Client: The target is replication restart DNA helicase PriA from Bacteroidota: MESEMERYVGPPTTRYAYAKEFWVECPKCAKAARVIKKDLMGISDDKLVCQHCNYSETAEDRVRYTATVSRACRNCGESIEVSIPNNRVKVAELKYSCPHCHVPEVYKPANTPYRLKYSIARLADPVFSLPLWFQENVKGDTFWASNKEHLLEIRSYVTAKLRERQTMRITTMVEKLPQFIKAAKNREVVLKAIERMLRK

The starting antibody Fv, with heavy (HC) and light (LC) chains each numbered sequentially, is: VH: QITLKESGPTLVKPTQTLTLTCTFSGFSLFTGMLPISWIRQPPGKALEWLASIFWFDVTVNNPSLKSRLTVTKDTSKNQVVLTMTNMDPVDTATYYCARPDPKIPGGAAFAIWGQGTLVTVSS VL: DIQMTQSPSSLSTSVGDRVTITCRASQDITDYIAWYQQKPGKAPKLLIYAATELESGVASRFSGSGSGTDFTFTISSLQPEDVATYFCQQYSKSPLTFGQGTKLEIK

Predicted structure:
Amino acid sequence: MESEMERYVGPPTTRYAYAKEFWVECPKCAKAARVIKKDLMGISDDKLVCQHCNYSETAEDRVRYTATVSRACRNCGESIEVSIPNNRVKVAELKYSCPHCHVPEVYKPANTPYRLKYSIARLADPVFSLPLWFQENVKGDTFWASNKEHLLEIRSYVTAKLRERQTMRITTMVEKLPQFIKAAKNREVVLKAIERMLRK
Amino acid sequence: QITLKESGPTLVKPTQTLTLTCTFSGFSLFTGMLPISWIRQPPGKALEWLASIFWFDVTVNNPSLKSRLTVTKDTSKNQVVLTMTNMDPVDTATYYCARPDPKIPGGAAFAIWGQGTLVTVSS
Amino acid sequence: DIQMTQSPSSLSTSVGDRVTITCRASQDITDYIAWYQQKPGKAPKLLIYAATELESGVASRFSGSGSGTDFTFTISSLQPEDVATYFCQQYSKSPLTFGQGTKLEIK
Repeated sequence: MESEMERYVGPPTTRYAYAKEFWVECPKCAKAARVIKKDLMGISDDKLVCQHCNYSETAEDRVRYTATVSRACRNCGESIEVSIPNNRVKVAELKYSCPHCHVPEVYKPANTPYRLKYSIARLADPVFSLPLWFQENVKGDTFWASNKEHLLEIRSYVTAKLRERQTMRITTMVEKLPQFIKAAKNREVVLKAIERMLRK
Repeated sequence: QITLKESGPTLVKPTQTLTLTCTFSGFSLFTGMLPISWIRQPPGKALEWLASIFWFDVTVNNPSLKSRLTVTKDTSKNQVVLTMTNMDPVDTATYYCARPDPKIPGGAAFAIWGQGTLVTVSS
Repeated sequence: DIQMTQSPSSLSTSVGDRVTITCRASQDITDYIAWYQQKPGKAPKLLIYAATELESGVASRFSGSGSGTDFTFTISSLQPEDVATYFCQQYSKSPLTFGQGTKLEIK
């Protein structure tokens, strides 16, 4: 009498958690921080929280204003142009001494919004473009995980394949892993990379 | 050279189920964190976001249509599939698949679009 | 849901004219707005995101401004190839929503 193989069926919401939390490098202290998404398709309630240095920000906290005055001087009539970047709020009044007559006057500047950008040279989160905490080059490919739960699930898969046991779990995450992670020749290197990431 | 292309029937009858396929190339859903989205446009009317699918089969549906929409993917064929049940003449529209520009935080301003496919629902 | 109300619904102007299209959000969306151009029979083309940022390869005659609830899209000098319908879109919160469009024609 043949016995049926037991199958592990993960909870249907496990993959959802991987899409809502990203571990990143904190822009202030460089230790692990978390990007938390409330709305997968929106951005306005998303936030960064670092529990090591207590830094936090929202996407709105990246907005800055450049205050610009480009007009004739109120005193001498010569053209003046001044731009003051990096203001957190719109500048209502700008006191500026004309370079021609040296008389200070108060002007109402134009305020142009812009967003401070983090680097995206490495694989980055979808909200702040901060480098993912869990990423490493493995034989020319980028190996990554969004959070610790995601990384631990990859470890479980790779460990099972190294033991040459086919306890098949039906989970779309494992089926969708990149080929370089699934390849037998890379399993030892991938496992070592995972252990390095976990010790960070 | 990232591309998206919609395919499927151009005519369906009321109450039938519509199945549309978006075939993509030049990127991987797994290595990018960007969704592929379905968006429709009735003739002469505004675009309507329908649904999006992320790398682990995580989906988000427009709540106004949520019970009618299913989005799945087939990574072996580089395809995303929209299924929409109980079609009605008001669902007549051009259907697009689209994805965001990775440079844009939040990921939902759509830089890359398929050519679209007109689906007519008539009795 | 955030409604995007676009004005005018249609506009007819001459080559070289300045074109202004507005979009109002039903609630504060900060700068999470995109602008699209759509020519007849074609998919939308992203022109502007984050209210003011031009997408790569977009001509400098296109610009955007505004924050909060009131947004403006401008073509500084209309060209013949700019005949199209223009849409705003918010991406502050789901469901993602679009303006009804402005059909731009040349006299």

Consultant: All structures and outcomes here are computed predictions, not lab measurements.

Client: Does HC F30W+W55F+V58S with LC I33L strengthen the hold on the target?

Consultant: HC Phe30 starts against target Leu177 and Pro178, HC Trp55 against Trp144, and HC Val58 against Tyr16 and Ala19; LC Ile33 has no steady partner. Predicted binding stays roughly level, so the starting design stands. HC Phe55 adds target Phe22 and HC Ser58 hydrogen-bonds to Arg15's backbone, perhaps offsetting contacts lost at HC 30.

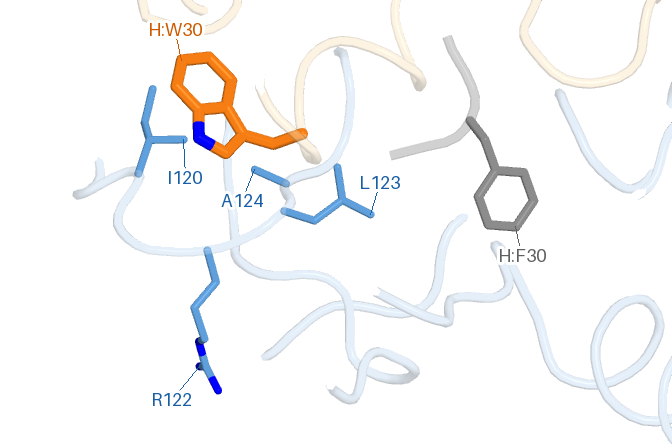
HC F30W near target Arg122 and Leu123, with the old side chain gray, the new orange and target residues blue. Each close-up shows one of several predicted models, with close polar atoms joined by dashes; some don't hold up in repeat predictions, and the text doesn't count them.

Client: Does HC F56K+V58K leave binding unchanged?

Consultant: The originals cover target Tyr18, Tyr16 and Ala19. Predicted binding goes down, with no reliable pose. Two positive charges may suit this aromatic patch poorly.

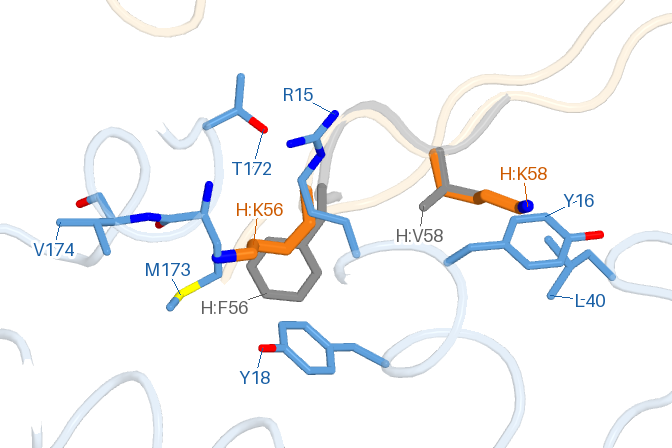
HC F56K+V58K near target Tyr16 and Tyr18, overlaid on the earlier pose.

Client: Is HC F56P+G106T+G107Y with LC Y32K expected to enhance or reduce affinity?

Consultant: HC Phe56 meets target Tyr18, the glycines adjoin Pro126, and LC Tyr32 contacts Ile43, Ser44 and Arg115. Expect a reduction. The pose is uncertain, but lysine might repel target Arg115.

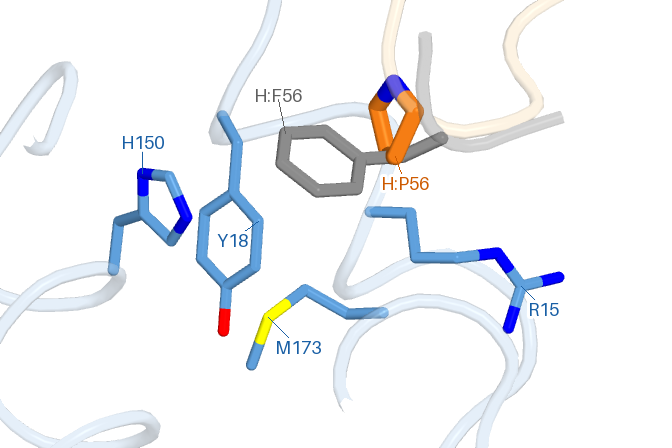
HC F56P near target Tyr18, overlaid on the earlier pose.

Client: Does HC P35G+F54W with LC S92Y+S94K strengthen binding?

Consultant: Both HC residues flank target Met41, while the serines hydrogen-bond to Asp39, Ile43 and Ser44. Predicted binding gets far weaker, without a dependable pose. Three larger side chains may crowd this target loop.

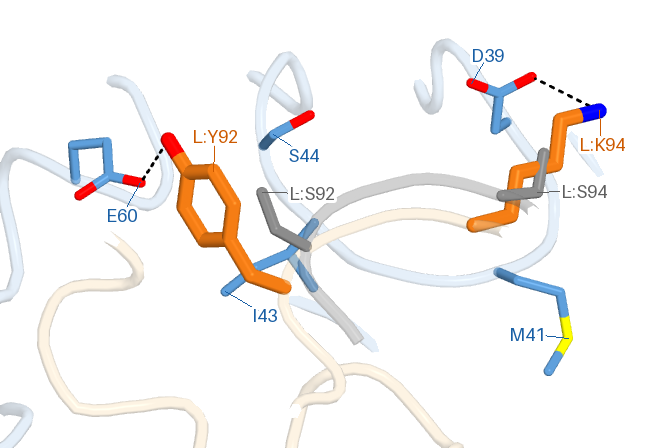
LC S92Y+S94K near target Asp39, Ile43 and Ser44.

Client: Does HC D57N+P105I+G106P+A108P leave binding as it is?

Consultant: HC Gly106 shares a backbone hydrogen bond with target Pro126; the others only graze the target. Modelled binding falls, and placement is unclear. Proline lacks a backbone NH, which could cost that bond.

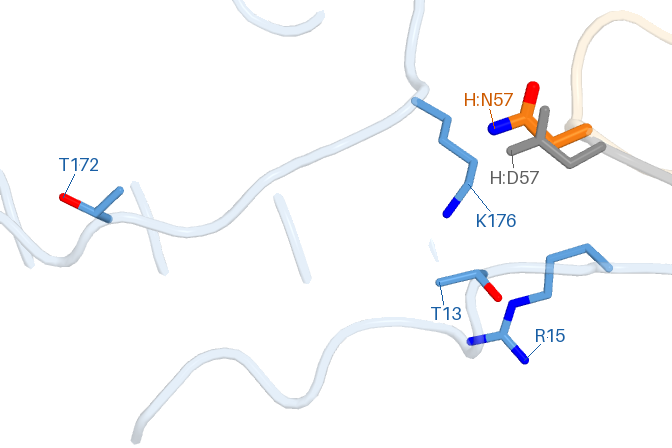
HC D57N near target Thr172 and Lys176.

Client: Should HC F30I+G107N raise or lower affinity?

Consultant: HC Phe30 rests on target Leu177 and Pro178, and HC Gly107 brushes Pro126. It is expected to do neither. The pose shifts, and the asparagine reaches target Met41 and bonds to Leu40's backbone, while the isoleucine makes little contact. Gains and losses may cancel.

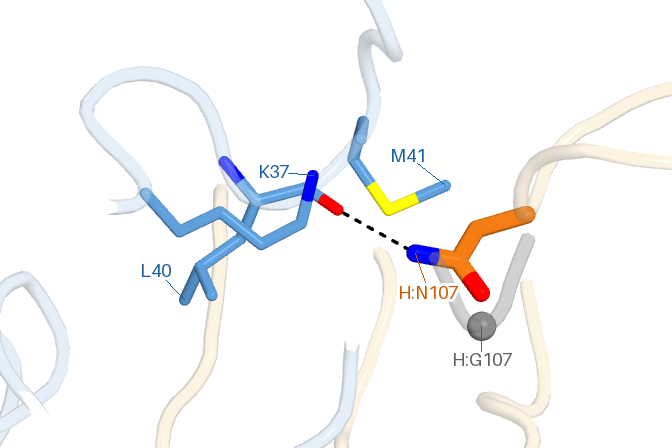
HC G107N near target Leu40 and Met41.

Client: Does HC G107D+A108K with LC Y32W+L96T tighten the hold?

Consultant: The HC pair hardly engages, but LC Tyr32 meets target Ile43, Ser44 and Arg115, and LC Leu96 meets Met41. The predicted hold weakens, with no trustworthy pose. Added polarity around target Met41 is one possible cause.

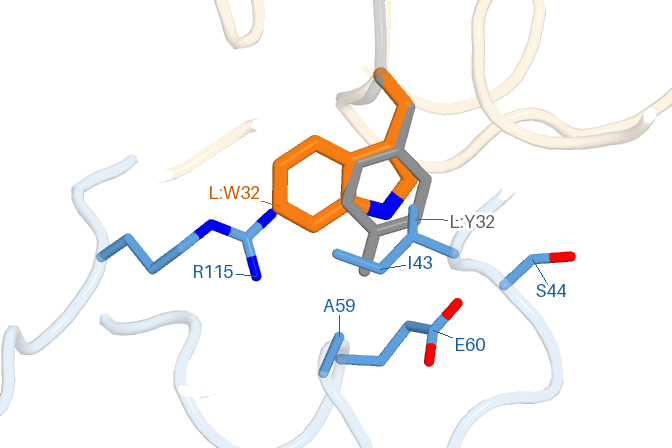
LC Y32W near target Ile43 and Arg115, overlaid on the earlier pose.

Client: Is binding unchanged by HC F30P+S37T?

Consultant: HC Phe30 contacts target Leu177 and Pro178, and HC Ser37 skims Met41. Computed binding drops, leaving the contacts uncertain. Since variants with tryptophan or isoleucine at HC 30 hold level, proline's rigidity or the threonine may be responsible.

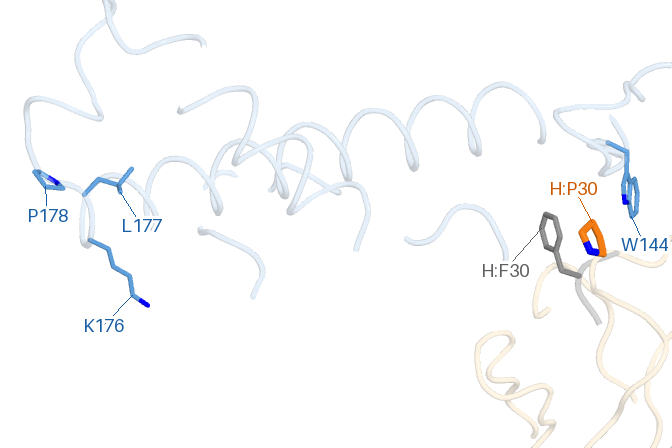
HC F30P near target Leu177 and Pro178.

Client: Is HC F30M+S37M+F56M+V60I likely to enhance or reduce affinity?

Consultant: The phenylalanines touch target Leu177, Pro178 and Tyr18; the other two border Met41. Predicted affinity is reduced. No clear pose emerges, though extra bulk could crowd target Met41.

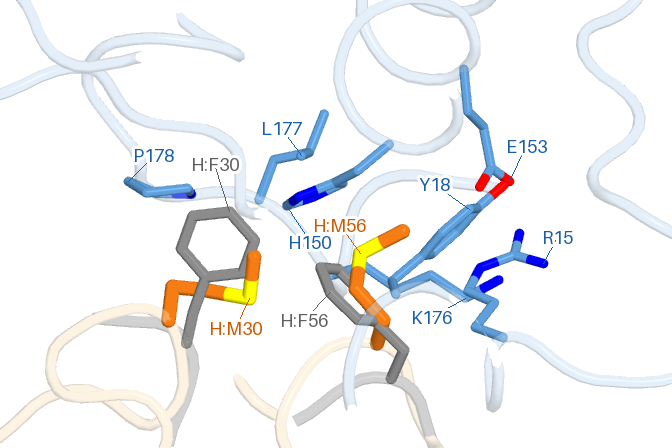
HC F30M+F56M near target Tyr18, Leu177 and Pro178.

Client: Does HC T31N+M33T+W55F with LC T30V strengthen binding?

Consultant: HC Met33 lies against target Phe22, Leu123, Leu132 and Trp144. HC Trp55 also meets Trp144, HC Thr31 grazes it, and LC Thr30 touches Glu60. Predicted binding strengthens, making this variant the best design so far. HC Thr33 contacts target Phe22, Pro126 and Trp144 and bonds to Ala124's backbone, while HC Phe55 adds Phe22. Smaller side chains may fit here better, though no single replacement can take the credit.

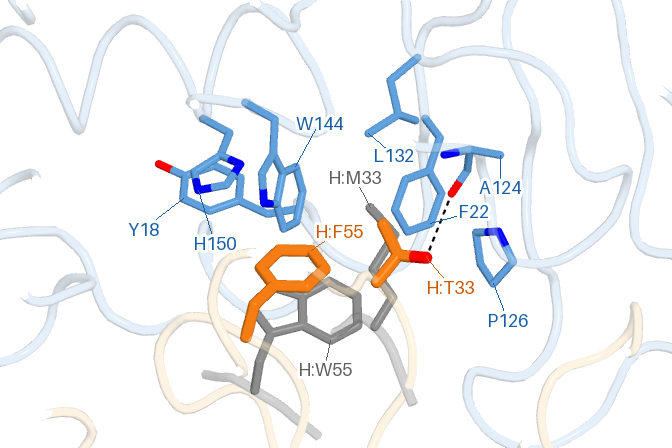
HC M33T+W55F near target Phe22, Pro126 and Trp144.

Client: On that design, does HC P35L with LC Y32N leave binding unchanged?

Consultant: HC Pro35 sits against target Met41; LC Tyr32 spans Ile43, Ser44, Glu60 and Arg115. Modelled binding falls sharply, with no settled pose. Leucine may crowd the methionine, and asparagine probably cannot cover the ring's area.

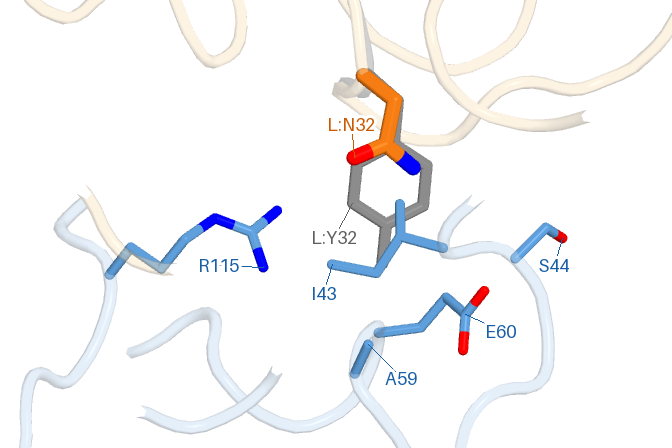
LC Y32N near target Glu60 and Arg115, overlaid on the earlier pose.

Client: Should HC G32M+S37N+K103A+F110R enhance or reduce affinity?

Consultant: The first three lightly touch target Leu123, Met41 and Ile120, respectively; HC Phe110 has no steady target partner. A large reduction is expected. HC Thr33 loses target Pro126 and HC Arg110 grazes Met41, but the modest contact changes don't explain the drop.

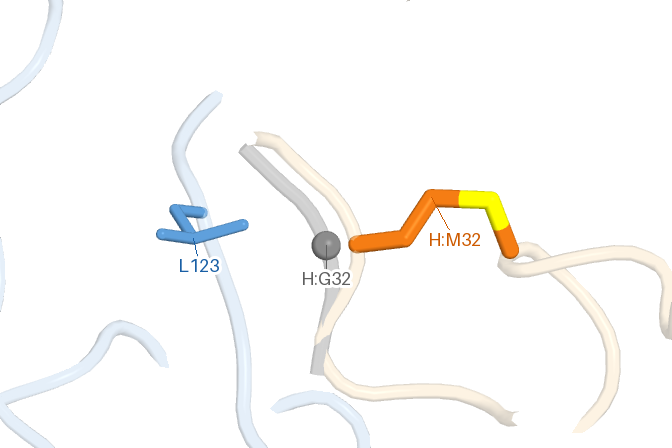
HC G32M near target Leu123.

Client: Does HC F30I+F55R+F56Y+A108V strengthen the hold?

Consultant: Together the phenylalanines engage target Phe22, Trp144, His150 and Pro178, while the alanine brushes Met41. Predicted binding is much weaker, and the pose unreliable. Arginine at HC 55 may be a poor substitute for a ring among aromatics.

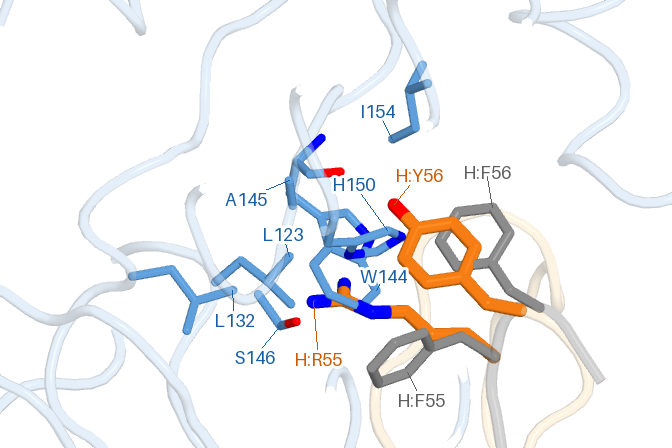
HC F55R+F56Y near target Trp144 and His150, overlaid on the earlier pose.

Client: Does HC G32S+F56D leave binding unchanged?

Consultant: HC Gly32 skims target Leu123 and Trp144, and HC Phe56 now rests on His150. Predicted binding goes up, so both replacements carry forward. HC Asp56 lies against target Tyr18 and hydrogen-bonds to its backbone, HC Asn31 bonds to Trp144, and HC Phe54 and Phe55 gain Ala19. A short hydrogen-bond acceptor plausibly suits that backbone, although the serine may contribute too.

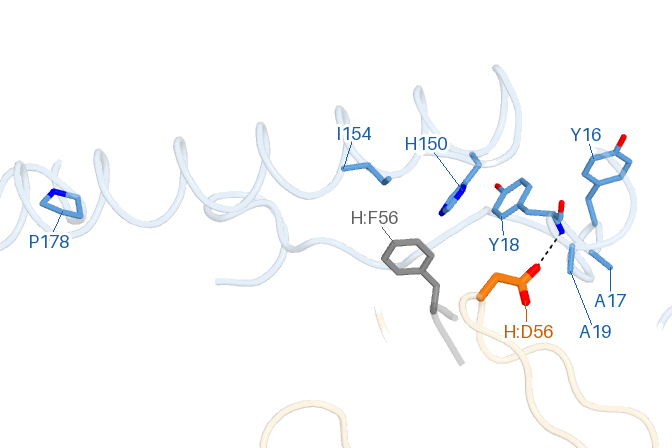
HC F56D near target Tyr18, Ala19 and His150.

Client: Is HC T33V with LC T52S expected to raise or lower affinity?

Consultant: HC Thr33 contacts target Phe22, Pro126 and Trp144, and LC Thr52 meets Pro113. Expect it to be lower. Valine keeps all three partners, but LC Ser52 and Ser67 lose their packing against target Pro113. That may outweigh a new salt bridge from HC Asp57 to target Lys176.

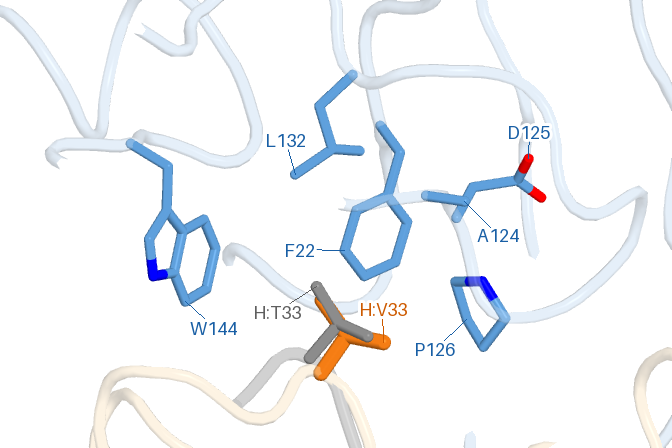
HC T33V near target Phe22, Pro126 and Trp144.

Client: Does HC N31F+T33A+F55W+D56N strengthen binding?

Consultant: HC Asn31 and Asp56 bond to target Trp144 and Tyr18, while HC Thr33 and Phe55 share Phe22 and Trp144. Computed binding gets far weaker. The pose shifts, HC Trp55 moves to target Glu153, HC Asn56 disengages, and HC Gly106 loses its bond. Changing several contact residues together probably disrupts their shared fit.

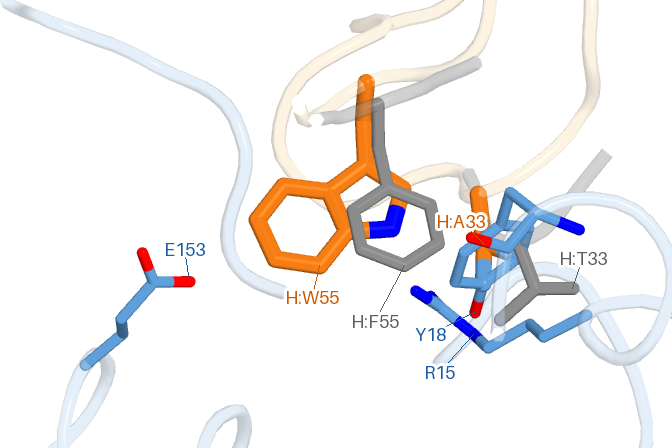
HC T33A+F55W near target Arg15, Tyr18 and Glu153, with the old binder overlaid on the new pose.

Client: Which design is best overall?

Consultant: It carries HC T31N+G32S+M33T+W55F+F56D with LC T30V, and is predicted to bind far better than the start, with moderate confidence in its interface: VH: QITLKESGPTLVKPTQTLTLTCTFSGFSLFNSTLPISWIRQPPGKALEWLASIFFDDVTVNNPSLKSRLTVTKDTSKNQVVLTMTNMDPVDTATYYCARPDPKIPGGAAFAIWGQGTLVTVSS VL: DIQMTQSPSSLSTSVGDRVTITCRASQDIVDYIAWYQQKPGKAPKLLIYAATELESGVASRFSGSGSGTDFTFTISSLQPEDVATYFCQQYSKSPLTFGQGTKLEIK

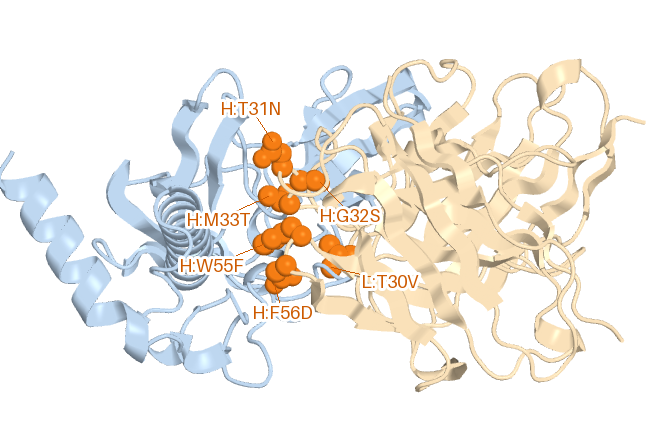
The final complex, with the target pale blue, the binder pale orange and replaced side chains as orange spheres.

Client: What does this target want from a binder?

Consultant: The predictions favor a largely nonpolar pocket for target Met41, lined by HC Pro35, Trp49, Ser52, Phe54 and Val60 and LC Leu96. Around target Phe22 and Trp144, they favor a compact threonine at HC 33, a phenyl ring at HC 55 and a hydrogen-bonding asparagine at HC 31, with aspartate at HC 56 for Tyr18's backbone.

They also favor keeping HC Gly106 beside target Pro126, aromatic LC Tyr32 and acidic LC Asp31 at Arg115, LC Thr52 on Pro113, and small LC Ser92 and Ser94 bonding to the Met41 loop. They argue against extra bulk or charge around target Met41, positive charges at HC 55, 56 and 58, and new loop prolines. Every variant combines replacements, so these individual preferences remain inferences.